Researcher: This site mixes exposed hydrophobic side chains with charged residues and free backbone groups, so a binder has to cover greasy surface without stranding polar atoms. The target is the flagellar assembly factor FliW from Candidatus Paracaedibacteraceae, and the design is a 94-residue minibinder.

Target sequence: MNCETLSIPMTNPHLSERRVIMPQGIIGFGDIQHYTLTPLVLGEGTGLFWELQSVEDMDTSFILMSLPRLKIGETTISDLDFAAAIKHLGINPGDVETYLIISIEMDARGEKTVTANIRAPFVFHSASNRGWQVVLSDPKYPMAQVI

Starting binder: LEVEVYVYGDDLSVEVEPLSIPVNDGEYELFRLTFYDRNGELVRTLTFVIPVESLRESNVEIPFRLNLDDEEREGSVVIVPVDDDTVRIVIRVR

Computed backbone of the complex, before any changes:
Amino acid sequence: MNCETLSIPMTNPHLSERRVIMPQGIIGFGDIQHYTLTPLVLGEGTGLFWELQSVEDMDTSFILMSLPRLKIGETTISDLDFAAAIKHLGINPGDVETYLIISIEMDARGEKTVTANIRAPFVFHSASNRGWQVVLSDPKYPMAQVI
Amino acid sequence: LEVEVYVYGDDLSVEVEPLSIPVNDGEYELFRLTFYDRNGELVRTLTFVIPVESLRESNVEIPFRLNLDDEEREGSVVIVPVDDDTVRIVIRVR
């Protein structure tokens, strides 16, 4: 019965995007320093999924999940461990946004599995438009947590 | 979720990759679209995420722009429910 169309205008792709400068890049992509950070969920998704897209290389992007919005209890990072991981940046832990980089992997049966890297989160300091991928020292934090 | 893809645009091809992500007691469908020109060169990527419930209730229309042959073109992606397990994705570039 209902054939109505929901339209979400994207008249300017930069309306929701934020500039990100990563002085050290993403691990494995240290030569790429300039990105945009854009929310991905249309409608009421409320900022759970984000894209970190290189402005230097169209082929390079990362899908992120906002850590505070993730409701999986075993995905927490202790305040003490987080503060230690970012101490060298000289930035207060309360001043950054924290995201997990997700990966899409194929299992042995050819099925796709989505994992989150809790060990090396992406941190964004919006006041300076700078981001870093920081590495937690404790091996209890998995690099490929299945979602 | 099965995807039927239709592309309307001169000298353009589009790859569509859907991915179901169950998280936070909900289910989300991520779509990654990769646009290539007539020479096979990448000209645009587009990624968006939609709650699966929203895909069943109505059409979803997403406008976008891309640069093709040094001209900015306008396009749209329309996602239409077909049945409980299938959506149709119609991509137009003008």

Modeller: Every structure and binding change here is a computational prediction, not an observation. Each step mutates the binder and is compared with the current lead, initially the starting design.

Researcher: What does N59R+I62L do?

Modeller: It gives a predicted gain and becomes the current lead. Both positions lie in the binder's fifth strand. Asn59 hydrogen-bonded to target Thr5, whereas Arg59 makes a backbone-to-backbone hydrogen bond with target Leu6. Leu62 keeps isoleucine's contact with target Leu42, though here not with Met10. The backbone pairing may anchor the strand, but neither mutation is isolated.

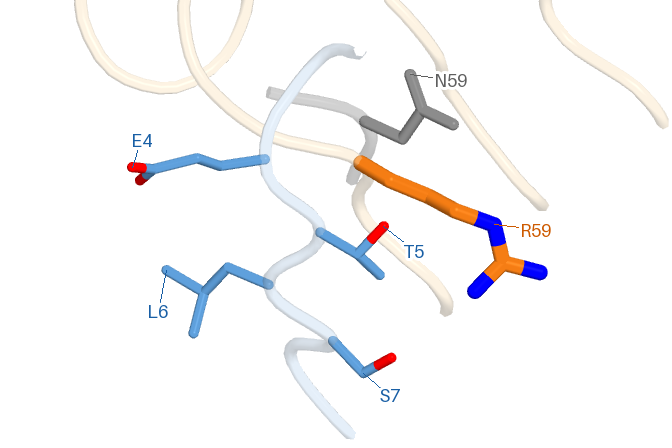
N59R beside target Glu4, Thr5, Leu6 and Ser7, with the old side chain gray, the new one orange and target residues blue. Here and below, any dashes link polar atoms that lie close in one sampled model; only those that persist from model to model count as bonds in the text.

Researcher: And N24D+T45V?

Modeller: That is a predicted loss. Asn24, in a binder loop, hydrogen-bonds to the backbone of target Arg69 and Lys71 and rests against Leu70 and Lys71. Asp24 only grazes Lys71, perhaps because it lacks the amide's hydrogen-bond donor. Val45 gives up threonine's faint contacts, and binder Thr47 loses its hydrogen bond to target Glu51.

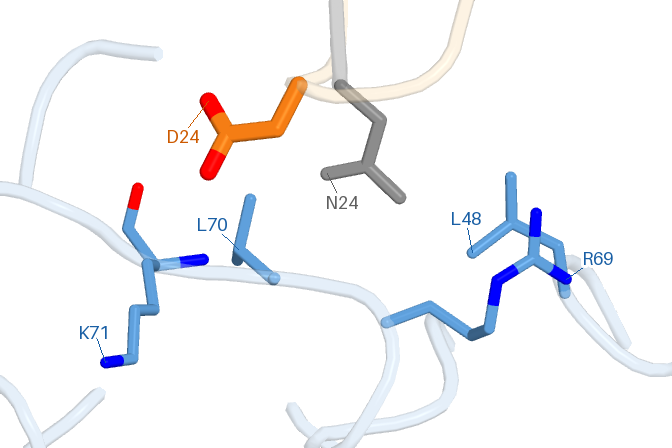
N24D with target Leu48, Arg69, Leu70 and Lys71.

Researcher: What about L30H+L42W?

Modeller: The predicted loss is large, and the binder shifts position. Its third-strand Leu30 lay against target Ile63 and its loop Leu42 against target Met58; the replacements make only glancing contacts. A polar histidine and a bulky tryptophan may both fit these hydrophobic spots poorly.

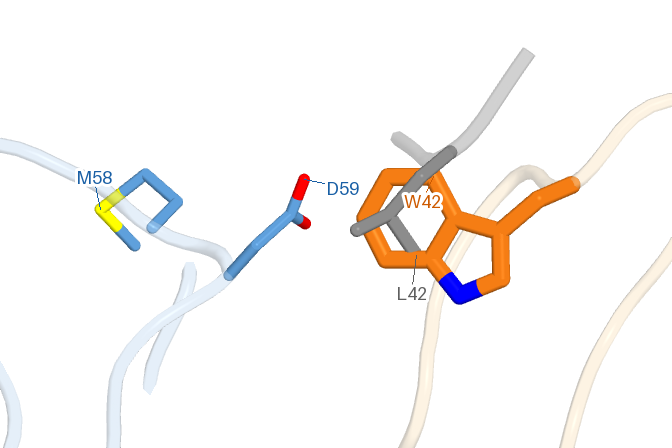
L42W near target Met58 and Asp59.

Researcher: How does L46R+L62Y fare?

Modeller: It brings a large predicted loss. Fourth-strand Leu46 had no stable target contact, while Arg46 forms a salt bridge with target Glu51, and Tyr62 still meets target Leu42. Yet the binder moves, losing contacts with target Leu40, Met58 and Ile147. A new ion pair need not repay disturbed packing.

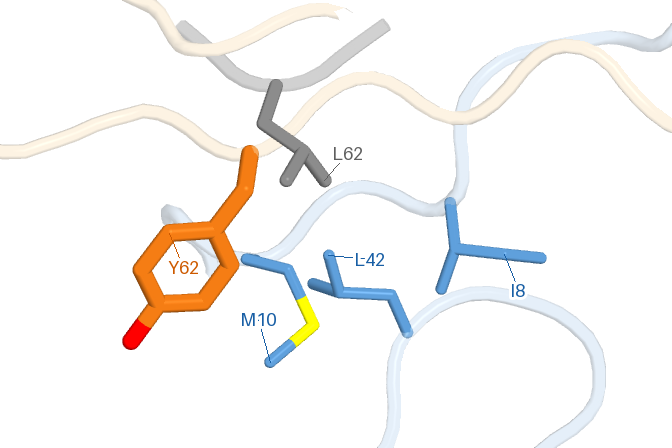
L62Y with target Ile8, Met10 and Leu42.

Researcher: What happens with L19T+E57R?

Modeller: A predicted gain makes this the current lead, on top of N59R+I62L. Second-strand Leu19 touched target Ile104, Lys112 and Val114. Thr19 gives up Val114 but adds a hydrogen bond to Lys112, as does the backbone of binder Pro18. Threonine may suit this partly polar spot by offering both a methyl and a hydroxyl. In the binder's helix, Arg57 brushes target Glu4 where glutamate had no contact, so it could also contribute.

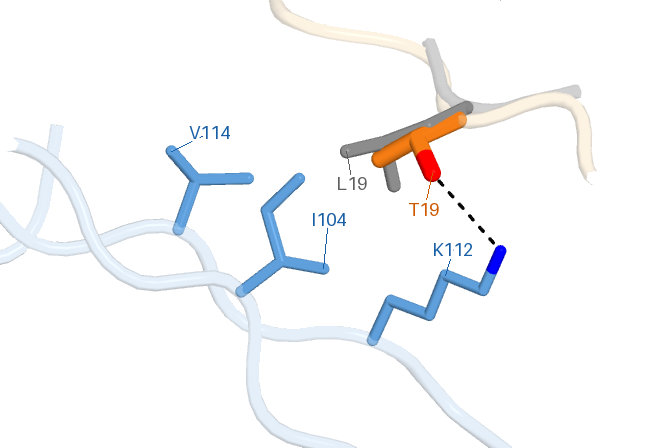
L19T beside target Ile104, Lys112 and Val114.

Researcher: And S58E+L68V?

Modeller: Predicted binding is essentially unchanged, so the lead stays. Loop residue Glu58 leans more fully on target Leu6 than serine did, to no evident benefit. Binder position 68 has no stable target contact either way.

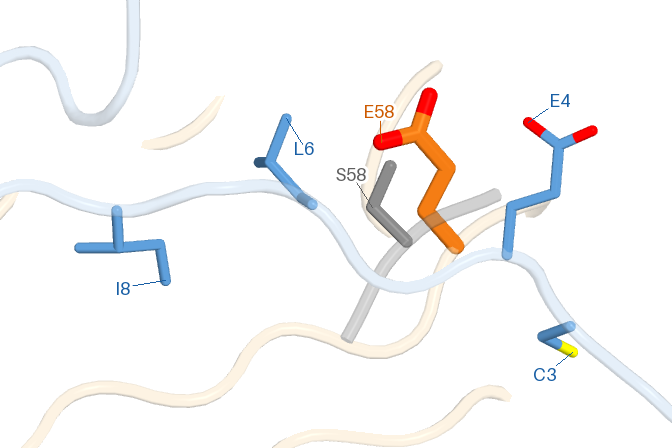
S58E with target Cys3, Glu4, Leu6 and Ile8.

Researcher: What does N24D+P63K give?

Modeller: A predicted loss. Asp24 touches target Lys71 but again lacks asparagine's hydrogen bonds, and fifth-strand Lys63 abandons proline's contact with target Met10. Two losses with Asp24 cast suspicion on it, although it never appears alone.

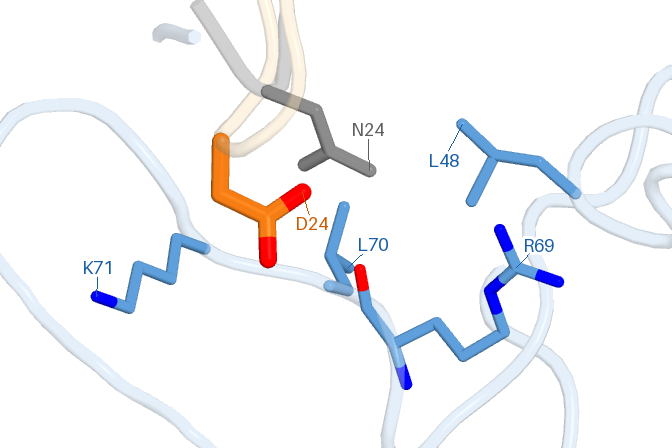
N24D among target Leu48, Arg69, Leu70 and Lys71.

Researcher: How about T34R+S58E?

Modeller: The prediction stays level. Third-strand position 34 has no lasting target contact before or after, and this time Glu58 has none either. Binder Glu17 gains a salt bridge to target Lys112, while Arg59 slips off target Thr5.

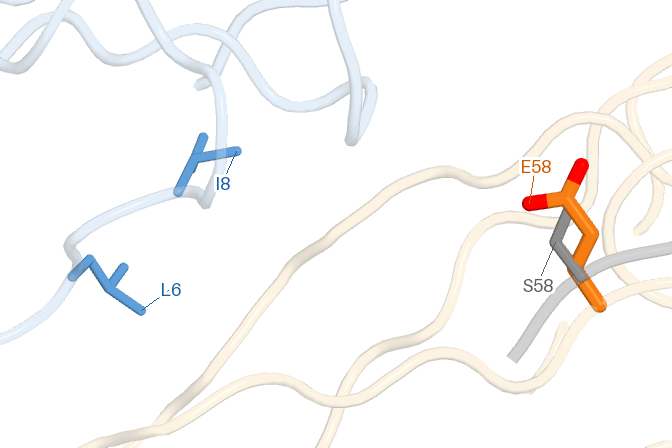
S58E near target Leu6 and Ile8.

Researcher: And S54E+L62V?

Modeller: Neither a gain nor a loss is predicted. Leu62 in the current lead spans target Met10 and Leu42; the shorter valine keeps only Met10. Helical Glu54 skims target Leu6, which serine did not reach. A smaller hydrophobic residue seems tolerable at 62.

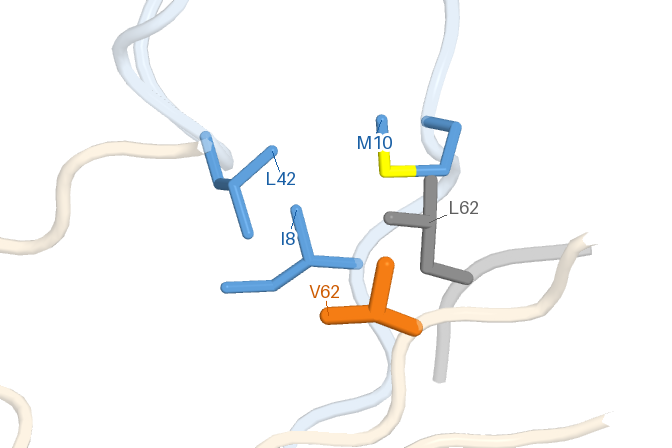
L62V with target Ile8, Met10 and Leu42.

Researcher: What comes of I21A+R44F?

Modeller: A large predicted loss. Second-strand Ile21 sits against target Phe49 and Val114, which alanine scarcely reaches, and binder Pro18 loses its hydrogen bond to target Lys112. Position 44 only grazes target Met58 either way, so lost hydrophobic packing at 21 is the likelier cause.

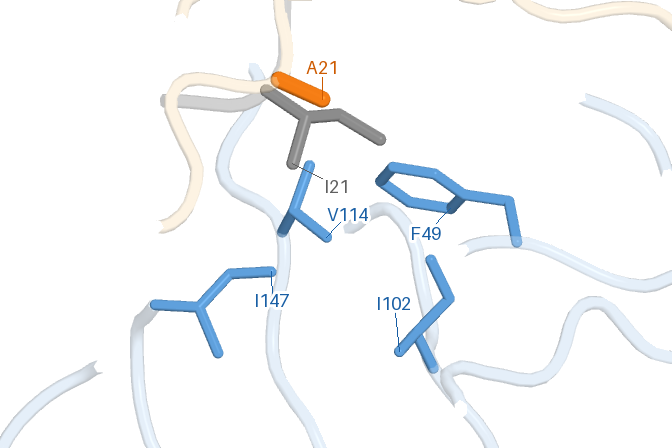
I21A beside target Phe49, Ile102, Val114 and Ile147.

Researcher: What about T45M+R57I?

Modeller: The predicted loss is large, with no reliable binding arrangement. Fourth-strand Thr45 only brushed target Gln53 and Met58, and Arg57 only brushed target Glu4. Such light contacts don't explain the result.

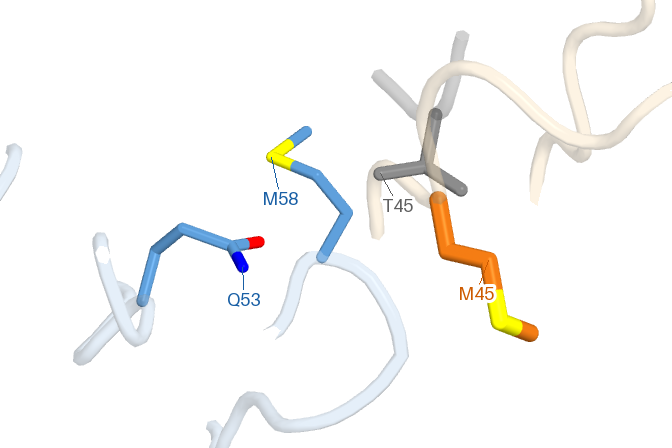
T45M with target Gln53 and Met58.

Researcher: How does D25G+S54T do?

Modeller: Predicted binding holds steady, and the lead is retained. Gly25 gives up the loop aspartate's salt bridge to target Lys71, while Thr54 just reaches target Leu6. That bridge may be dispensable, or offset by binder Glu61's added contacts with target Thr5 and Ser7.

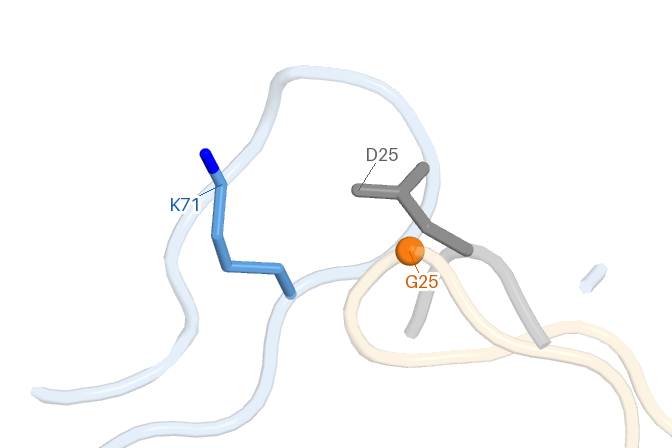
D25G near target Lys71.

Researcher: And T19V+P81L?

Modeller: This pair gives a predicted loss. Valine resembles threonine in shape and keeps the packing against target Ile104 and Lys112, but has no hydroxyl, and the hydrogen bond to Lys112 disappears. That suggests the hydroxyl matters, though sixth-strand Leu81 also loses proline's faint touch on target Cys3.

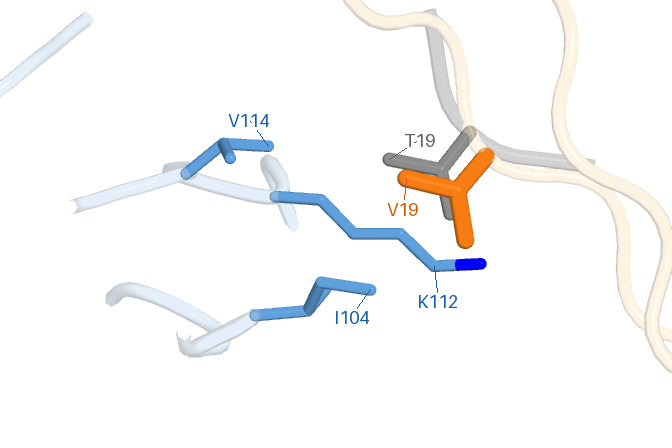
T19V with target Ile104, Lys112 and Val114.

Researcher: What does I21S+R59K do?

Modeller: It produces a large predicted loss, and the binder cannot be placed with confidence. Ile21 covered target Phe49 and Val114, while Arg59 engaged target Thr5 and Leu6. Lysine preserves the charge, whereas serine is small and polar, so I suspect position 21, consistent with the alanine result.

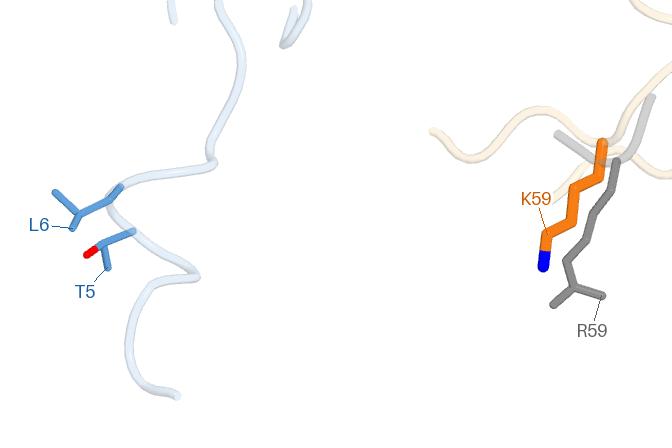
R59K beside target Thr5 and Leu6.

Researcher: How about N24V+Y28R?

Modeller: Here the prediction is a large loss. Val24 pairs its backbone with target Arg69 but drops asparagine's contacts with Leu70 and Lys71. Third-strand Arg28 touches target Leu48 and Phe49, as tyrosine did, but brings positive charge near target Arg69. Repulsion and the disrupted loop contacts could both contribute.

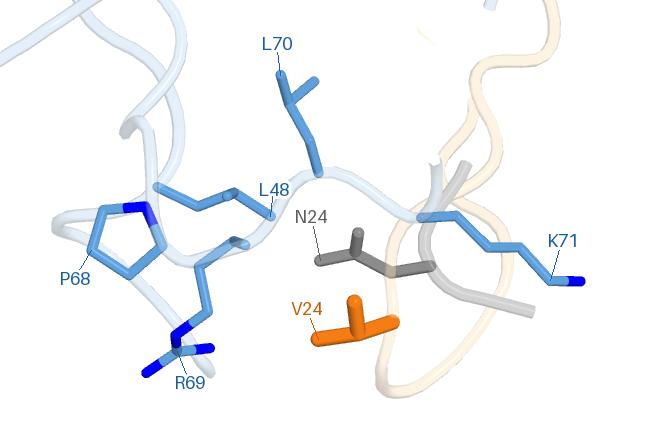
N24V with target Leu48, Pro68, Arg69, Leu70 and Lys71.

Researcher: And E61P+L62A?

Modeller: A large loss is predicted. Ala62 hardly reaches target Met10 and leaves Leu42, suggesting alanine is too small where valine sufficed. Pro61 loses glutamate's light contacts with target Ser7, Ile8 and Met10 and, lacking a backbone NH, may distort the strand.

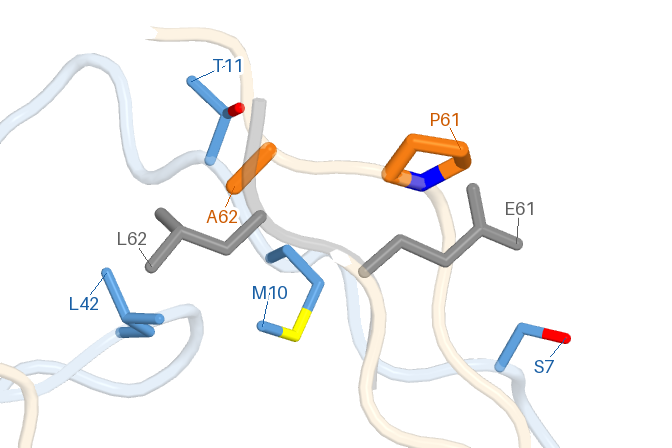
L62A and E61P near target Ser7, Met10, Thr11 and Leu42.

Researcher: What happens with P18V+L30S?

Modeller: It is a large predicted loss, with the binder displaced. Val18 lacks proline's backbone hydrogen bond to target Lys112, and Ser30 only skims target Ile63, which leucine covered. As with histidine, a polar residue at 30 may leave that hydrophobic surface poorly matched.

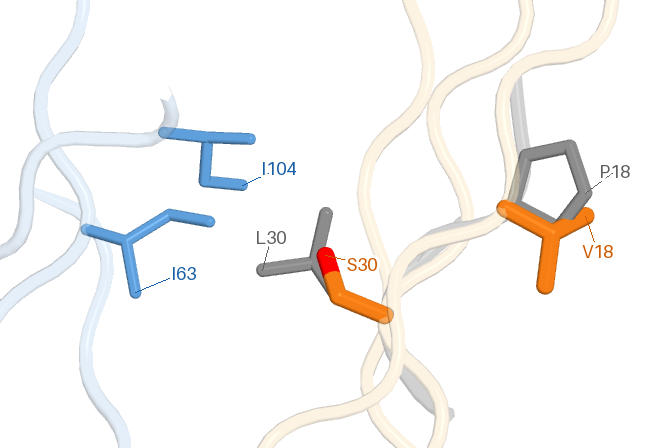
L30S and P18V with target Ile63 and Ile104.

Researcher: Which design comes out best?

Modeller: The one carrying L19T+E57R+N59R+I62L, which shows a predicted gain over the start and a confidently modelled interface.

Its sequence: LEVEVYVYGDDLSVEVEPTSIPVNDGEYELFRLTFYDRNGELVRTLTFVIPVESLRRSRVELPFRLNLDDEEREGSVVIVPVDDDTVRIVIRVR

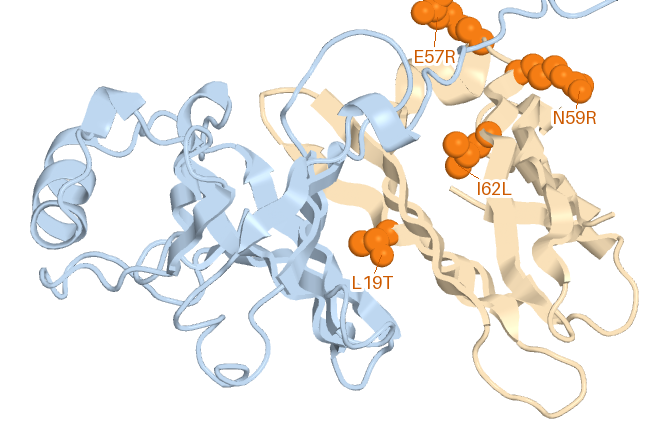
The whole final complex, target pale blue and binder pale orange, with side chains that differ from the start as orange spheres.

Researcher: So what does this target want from a binder?

Modeller: The predictions favor hydrophobic coverage with well-placed hydrogen bonds, though paired mutations make individual assignments tentative. Binder Ile21, Val23 and Tyr28 surround target Phe49, Leu30 covers target Ile63, and binder Leu42 meets target Met58. Position 62 suits a medium aliphatic side chain near target Met10 and Leu42. Binder Val49 pairs its backbone with target Leu40 and Leu42, as Arg59 does with target Leu6. Pro18 and the hydroxyl-bearing Thr19 engage target Lys112, and the amide-bearing Asn24 engages the backbone of target Arg69 and Lys71.

They disfavor small residues at binder position 21, polar ones at 30, replacing Asn24, positive charge at 28, and adding a salt bridge at the expense of packing.